Editing a minibinder against a Flavobacterium DUF4252 protein

The target is a DUF4252 domain-containing protein from Flavobacterium.

Target sequence: MKKLYFIVTLLFLSTATFAQSDAILNFRQVVKEIPNQFDNLKKDLLQDNTEKNYKLYSSKIEDMPISKTIISISPKDGHVYIVTFNVEQMDSMMLRIFGSISQQYINELNEMVKSGNYKGRDYNSNGESITELTDAKDQLVLQYISSSKEHVLIFYGALTK

Starting binder sequence: MSEEDLVKQFEQYSLKTLNYLLRFAEQLAAESDDPEAERTLERVRELLREYKENGDDAAKREAVRYLVSFFRRYFDQ

Every structure and binding effect here is a computer prediction, not a measurement.

Problem: The starting binder serves as the template, the best design so far. Its T17 rests on target P65, and its E31 grazes target A19. What does T17L+E31Y do?

Solution: Computed binding goes down, and the template stays. The variant has no reliable pose, so the larger side chains cannot be judged separately.

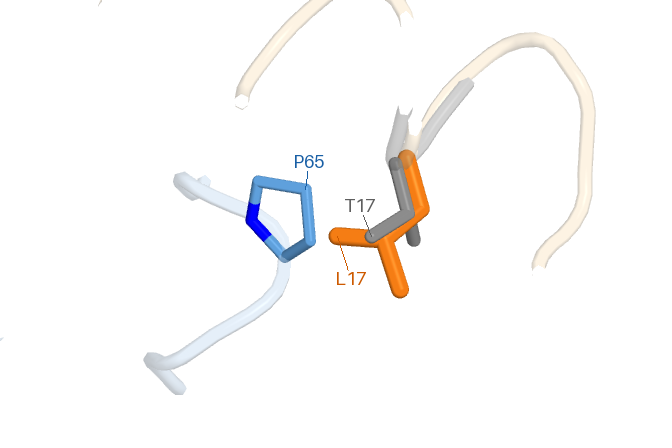
T17L on the template's pose near target P65, with the old side chain gray, the new one orange and target residues blue. Throughout, dashed lines are the polar contacts of just the one model drawn; the text follows the consensus of the predictions, so the two can differ.

Problem: Binder Y20, in helix 2, lies against target M64 and P65. How does Y20F fare?

Solution: The edit is predicted to be beneficial and enters the template. F20 keeps the same partners, and this nonpolar patch probably suits a ring without a hydroxyl.

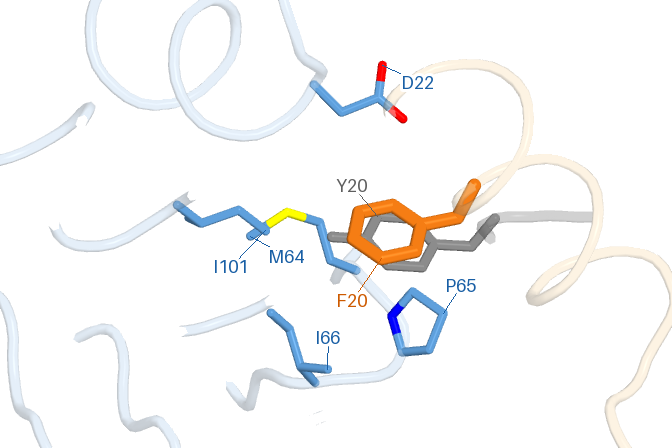
Y20F with target D22, M64, P65, I66 and I101.

Problem: Binder Y13, in the loop before helix 2, hydrogen-bonds to target D91 and leans on M94. What follows from Y13I?

Solution: Computed binding goes down sharply, and Y13 is kept. No dependable pose emerges. Isoleucine lacks both the hydroxyl and the flat ring, either of which may anchor this loop.

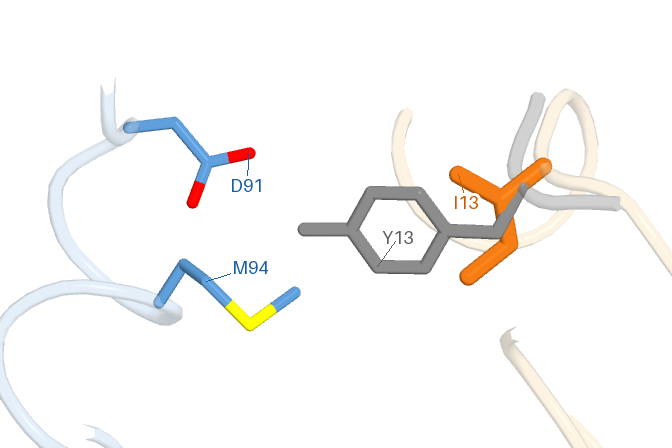
Y13I on the template's pose, with target D91 and M94.

Problem: In helix 4, binder F71 sits against target M93 and I97. What is the effect of F71Y?

Solution: This variant is superior by the score and becomes the template. Y71 keeps those partners. Binder F20 and L21 now reach target I97, and binder Q27 bonds to the backbone of target D22, while binder K16 stops packing on target E62. The hydroxyl shows no target bond, so it may act by subtly reseating the helices.

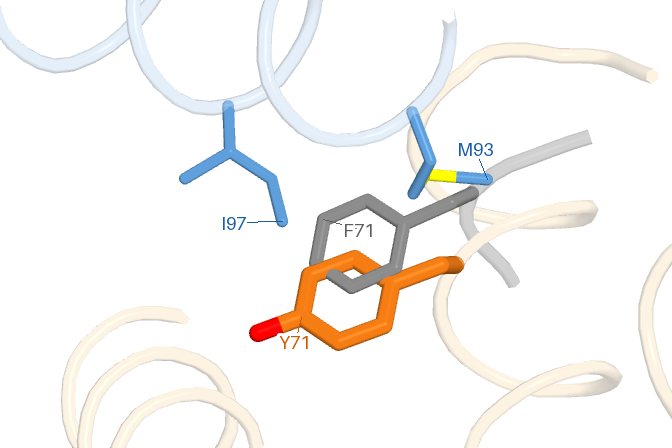
F71Y with target M93 and I97.

Problem: Binder Q27 touches target S21 and hydrogen-bonds to D22, while binder S69 has no lasting target contact. What about Q27H+S69Y?

Solution: Computed binding goes up, and both edits carry forward. H27 hydrogen-bonds to target Q104 and the backbone of A19 and S21, and packs against Q20 and S21. Binder K16 returns to target E62. With Y69 making no steady contact, histidine's polar ring is the likelier cause, though it is not isolated.

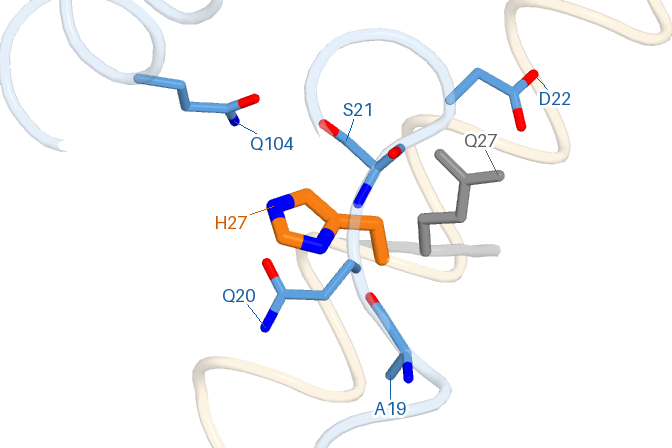
Q27H with target A19, Q20, S21, D22 and Q104.

Problem: Binder K16, in helix 2, lies against target E62 in a salt bridge. How does K16Q compare?

Solution: It is inferior by the score, so K16 remains. Q16 only brushes target E62 and P65. A positive charge probably suits this acidic loop better than a neutral amide.

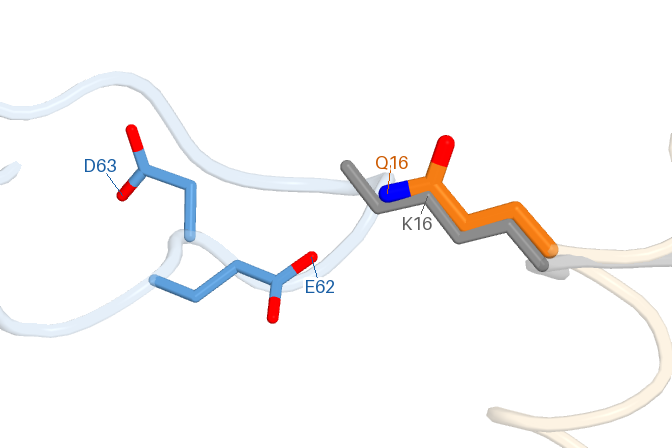
K16Q with target E62 and D63.

Problem: Binder R23, also in helix 2, forms a salt bridge with target D22. What happens with R23Y?

Solution: The edit is predicted to be strongly deleterious and is dropped. Y23 hardly meets D22, and packing fades between binder K16 and target E62 and between binder F24 and target S21. Losing the charge pair plausibly loosens the helix.

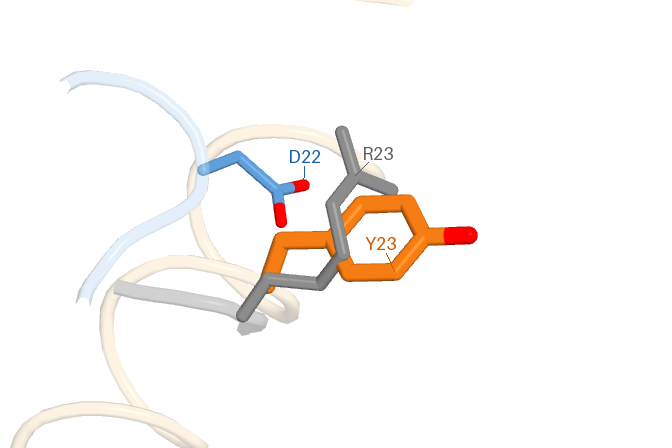
R23Y with target D22.

Problem: Binder Q12 has no regular target partner, and binder L21 presses on target M94. What does Q12K+L21A do?

Solution: The pair is predicted to be beneficial and joins the template. Neither new residue holds the target, but binder Q9 bonds to target S92, binder T17 reaches target M94, and binder F20 reaches target I66. Binder K16 loses target E62, salt bridge included, and binder F24 leaves target S21. Alanine may let helix 2 settle closer, although K12 could contribute.

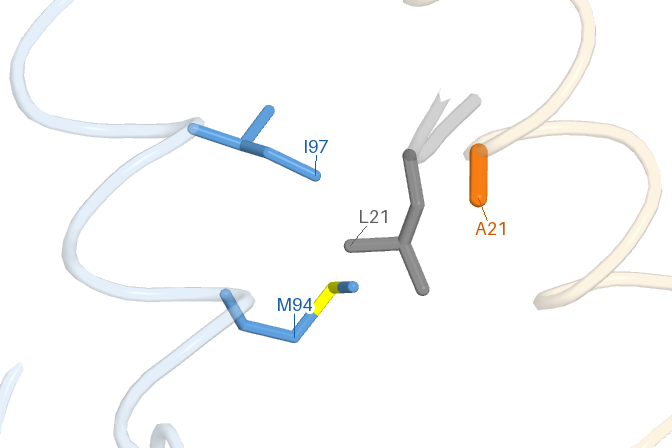
L21A with target M94 and I97.

Problem: Binder F20 now nestles among target M64, P65, I66, M94, I97 and I101. How does F20R fare?

Solution: Computed binding goes down steeply, and F20 stays. The variant cannot be placed with confidence. Burying a charge in so hydrophobic a pocket is likely to be costly.

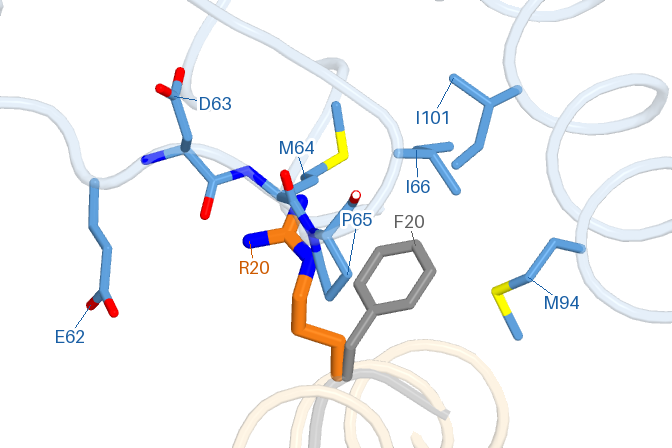
F20R on the template's pose, with target E62, D63, M64, P65, I66, M94 and I101.

Problem: Binder T17 touches target P65 and M94. Binder H27 lies against target A19 and S21, bonding to Q104 and the A19 backbone. What comes of T17F+H27Q?

Solution: By the score the variant is inferior, and it is set aside. F17 keeps threonine's partners, but binder F20 loses target M94. Q27 retains target S21 and trades histidine's bonds for a bond to D22. Either edit could be responsible.

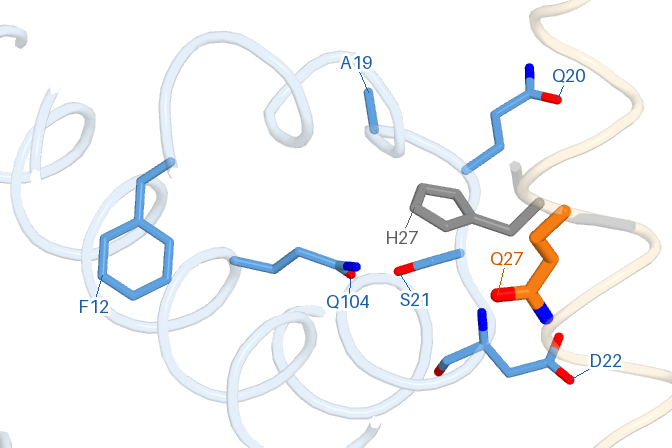
H27Q with target F12, A19, Q20, S21, D22 and Q104.

Problem: Binder S2, near the chain's start, has no stable target contact, and T17 meets target P65 and M94. What about S2E+T17F?

Solution: Computed binding goes down, leaving the template unchanged. E2 finds no partner, and binder H27 adds contacts with target Q20 and the S21 backbone. F17 keeps P65 and M94, but binder F20 again loses M94, which suggests crowding.

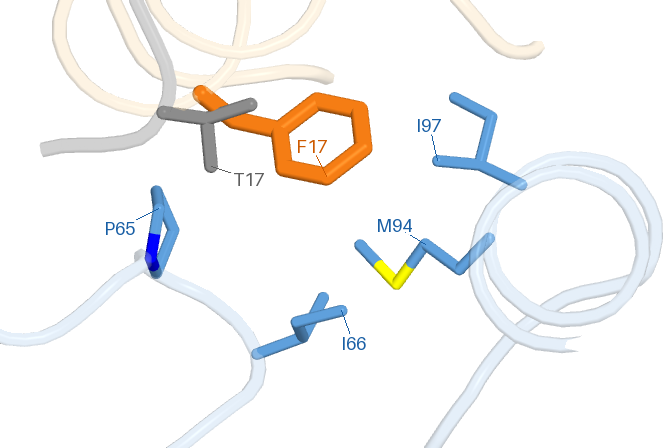
T17F with target P65, I66, M94 and I97.

Problem: Binder M1 skims target S92, while T17 rests on target P65 and M94. How does M1S+T17F compare?

Solution: This variant is far inferior by the score and is discarded. S1 has no steady contact, and F17 holds the same partners as binder F20 leaves target M94. M1S may deepen the loss, but its faint original contact hardly explains that.

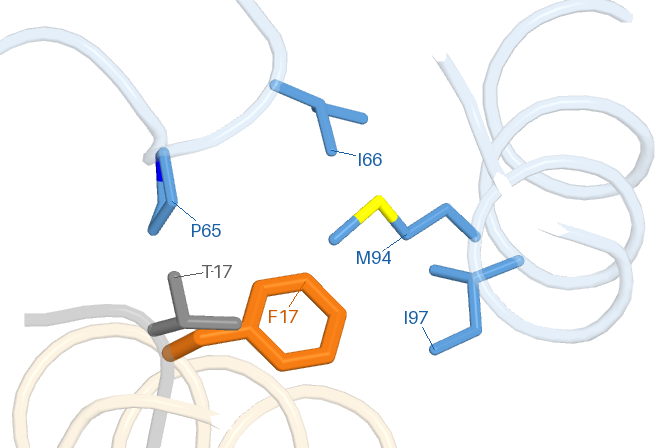
T17F beside target P65, I66, M94 and I97.

Problem: Binder K8 in helix 1 and E50 in helix 3 make no sustained target contact. What do the charge reversals K8E+E50R do?

Solution: Together they are predicted to be neutral, and the template stands. Neither new side chain engages the target, which probably accounts for the tolerance.

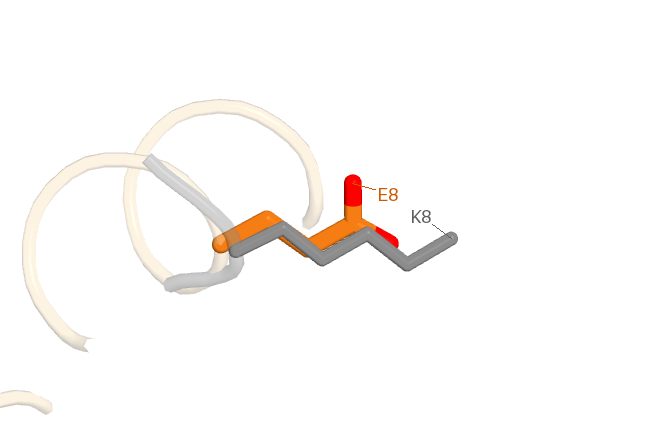
K8E, with no target residue near enough to draw.

Problem: Binder S32, in a loop, and R72, in helix 4, have no steady target partner in the template. What follows from S32A+R72A?

Solution: The pair is predicted to be severely deleterious and is not kept. The alanines make no lasting contact either, so the contacts leave this unexplained.

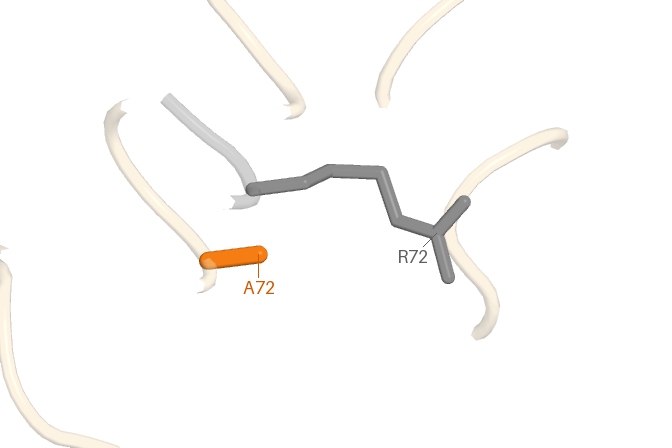
R72A, with no target residue within drawing range.

Problem: Binder Q9, in helix 1, hydrogen-bonds to target D91 and S92, and binder D76 forms a salt bridge with target R96. What is the effect of Q9T+D76Q?

Solution: Computed binding stays about level, so the template is retained. T9 merely grazes target D91 and M93, and Q76 grazes R96. The lost polar links may add little because water competes for them.

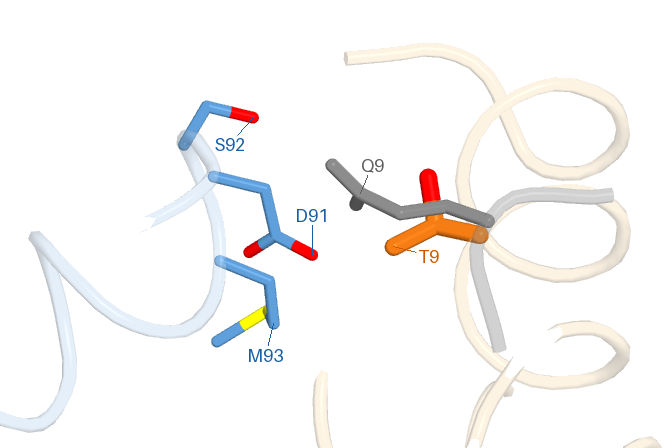
Q9T with target D91, S92 and M93.

Problem: Binder H27 hydrogen-bonds to target Q104 and the A19 backbone, and binder Y71 lies on target M93 and I97. How does H27Y+Y71I fare?

Solution: The combination is predicted to be deleterious and is left out. Y27 packs against target A19, Q20, S21 and Q104 without hydrogen bonds, and I71 keeps only M93. Binder L6 gains target M93, and binder K16 bonds to the backbone of target D63. These gains apparently cannot offset the lost bonds, the shorter reach of I71, or both.

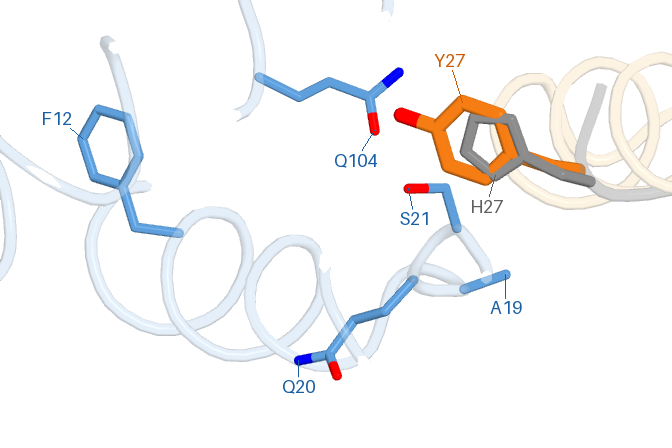
H27Y with target F12, A19, Q20, S21 and Q104.

Problem: Binder T17 sits against target P65 and M94. What does T17F do alone?

Solution: Computed binding goes down, and T17 stays. F17 keeps both partners, yet binder F20 loses target M94, as in every T17F variant. The bulky ring probably intrudes on F20's packing, and this edit alone could account for the decline of T17F+H27Q.

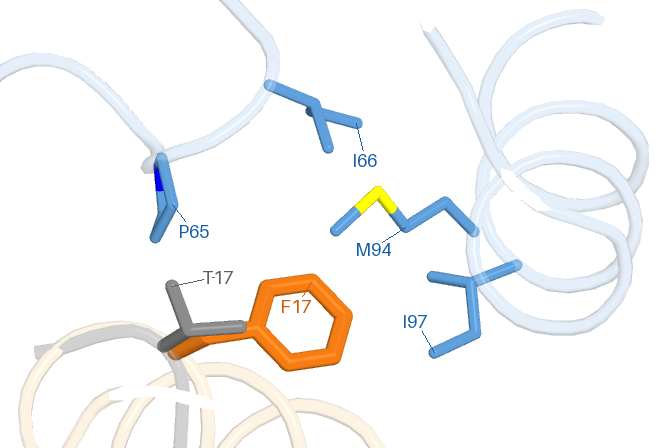
T17F next to target P65, I66, M94 and I97.

Problem: Binder R72 touches target M93 in the starting design but has no steady partner in the template. What does R72A do alone?

Solution: It is markedly inferior by the score, so R72 remains. A72 has no stable target contact, the pose shifts, and binder F75 loses its backbone hydrogen bond with target R96. Arginine may help position helix 4 indirectly, and its removal seems enough to explain S32A+R72A.

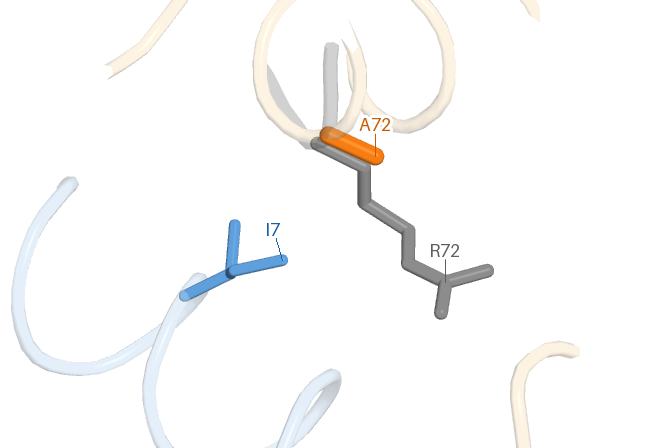
R72A near target I7, with the template laid onto the variant's pose.

The best design overall carries Q12K+Y20F+L21A+Q27H+S69Y+F71Y. It is far superior to the start by the score, and its interface is predicted with confidence.

Final binder sequence: MSEEDLVKQFEKYSLKTLNFALRFAEHLAAESDDPEAERTLERVRELLREYKENGDDAAKREAVRYLVYFYRRYFDQ

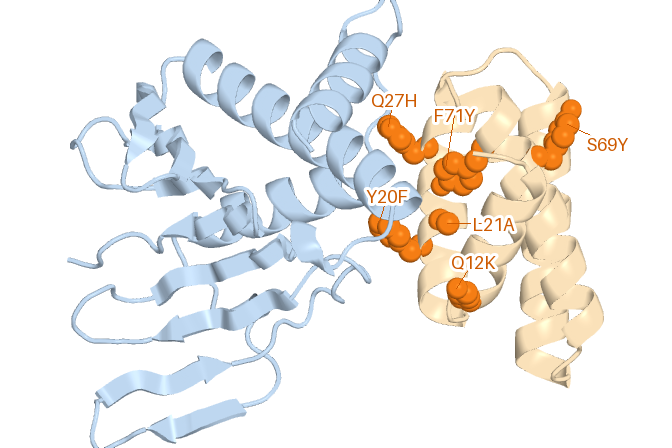
The final complex, with the target pale blue, the binder pale orange and the changed side chains as orange spheres.

The predictions favor an aromatic center on the binder. F20 fills the hydrophobic pocket between target M64, P65, I66, M94, I97 and I101, and Y71 covers target M93 and I97, with binder F10, F24 and F75 packing nearby. Around F20, the small binder residues T17 and A21 appear to fit, though A21 arrives together with K12.

At the rim, the predictions favor binder Y13 for target D91, binder R23 for target D22, and probably binder H27 for target A19 and Q104. Binder K16 is preferred to glutamine where tested, although its salt bridge later disappears, and binder R72 matters without any steady contact. Binder positions 8, 9, 50 and 76 tolerate the paired edits tried. The predictions argue against a charge at binder position 20, a bulky ring at 17, isoleucine at 13, and giving up the arginine at 23 or 72.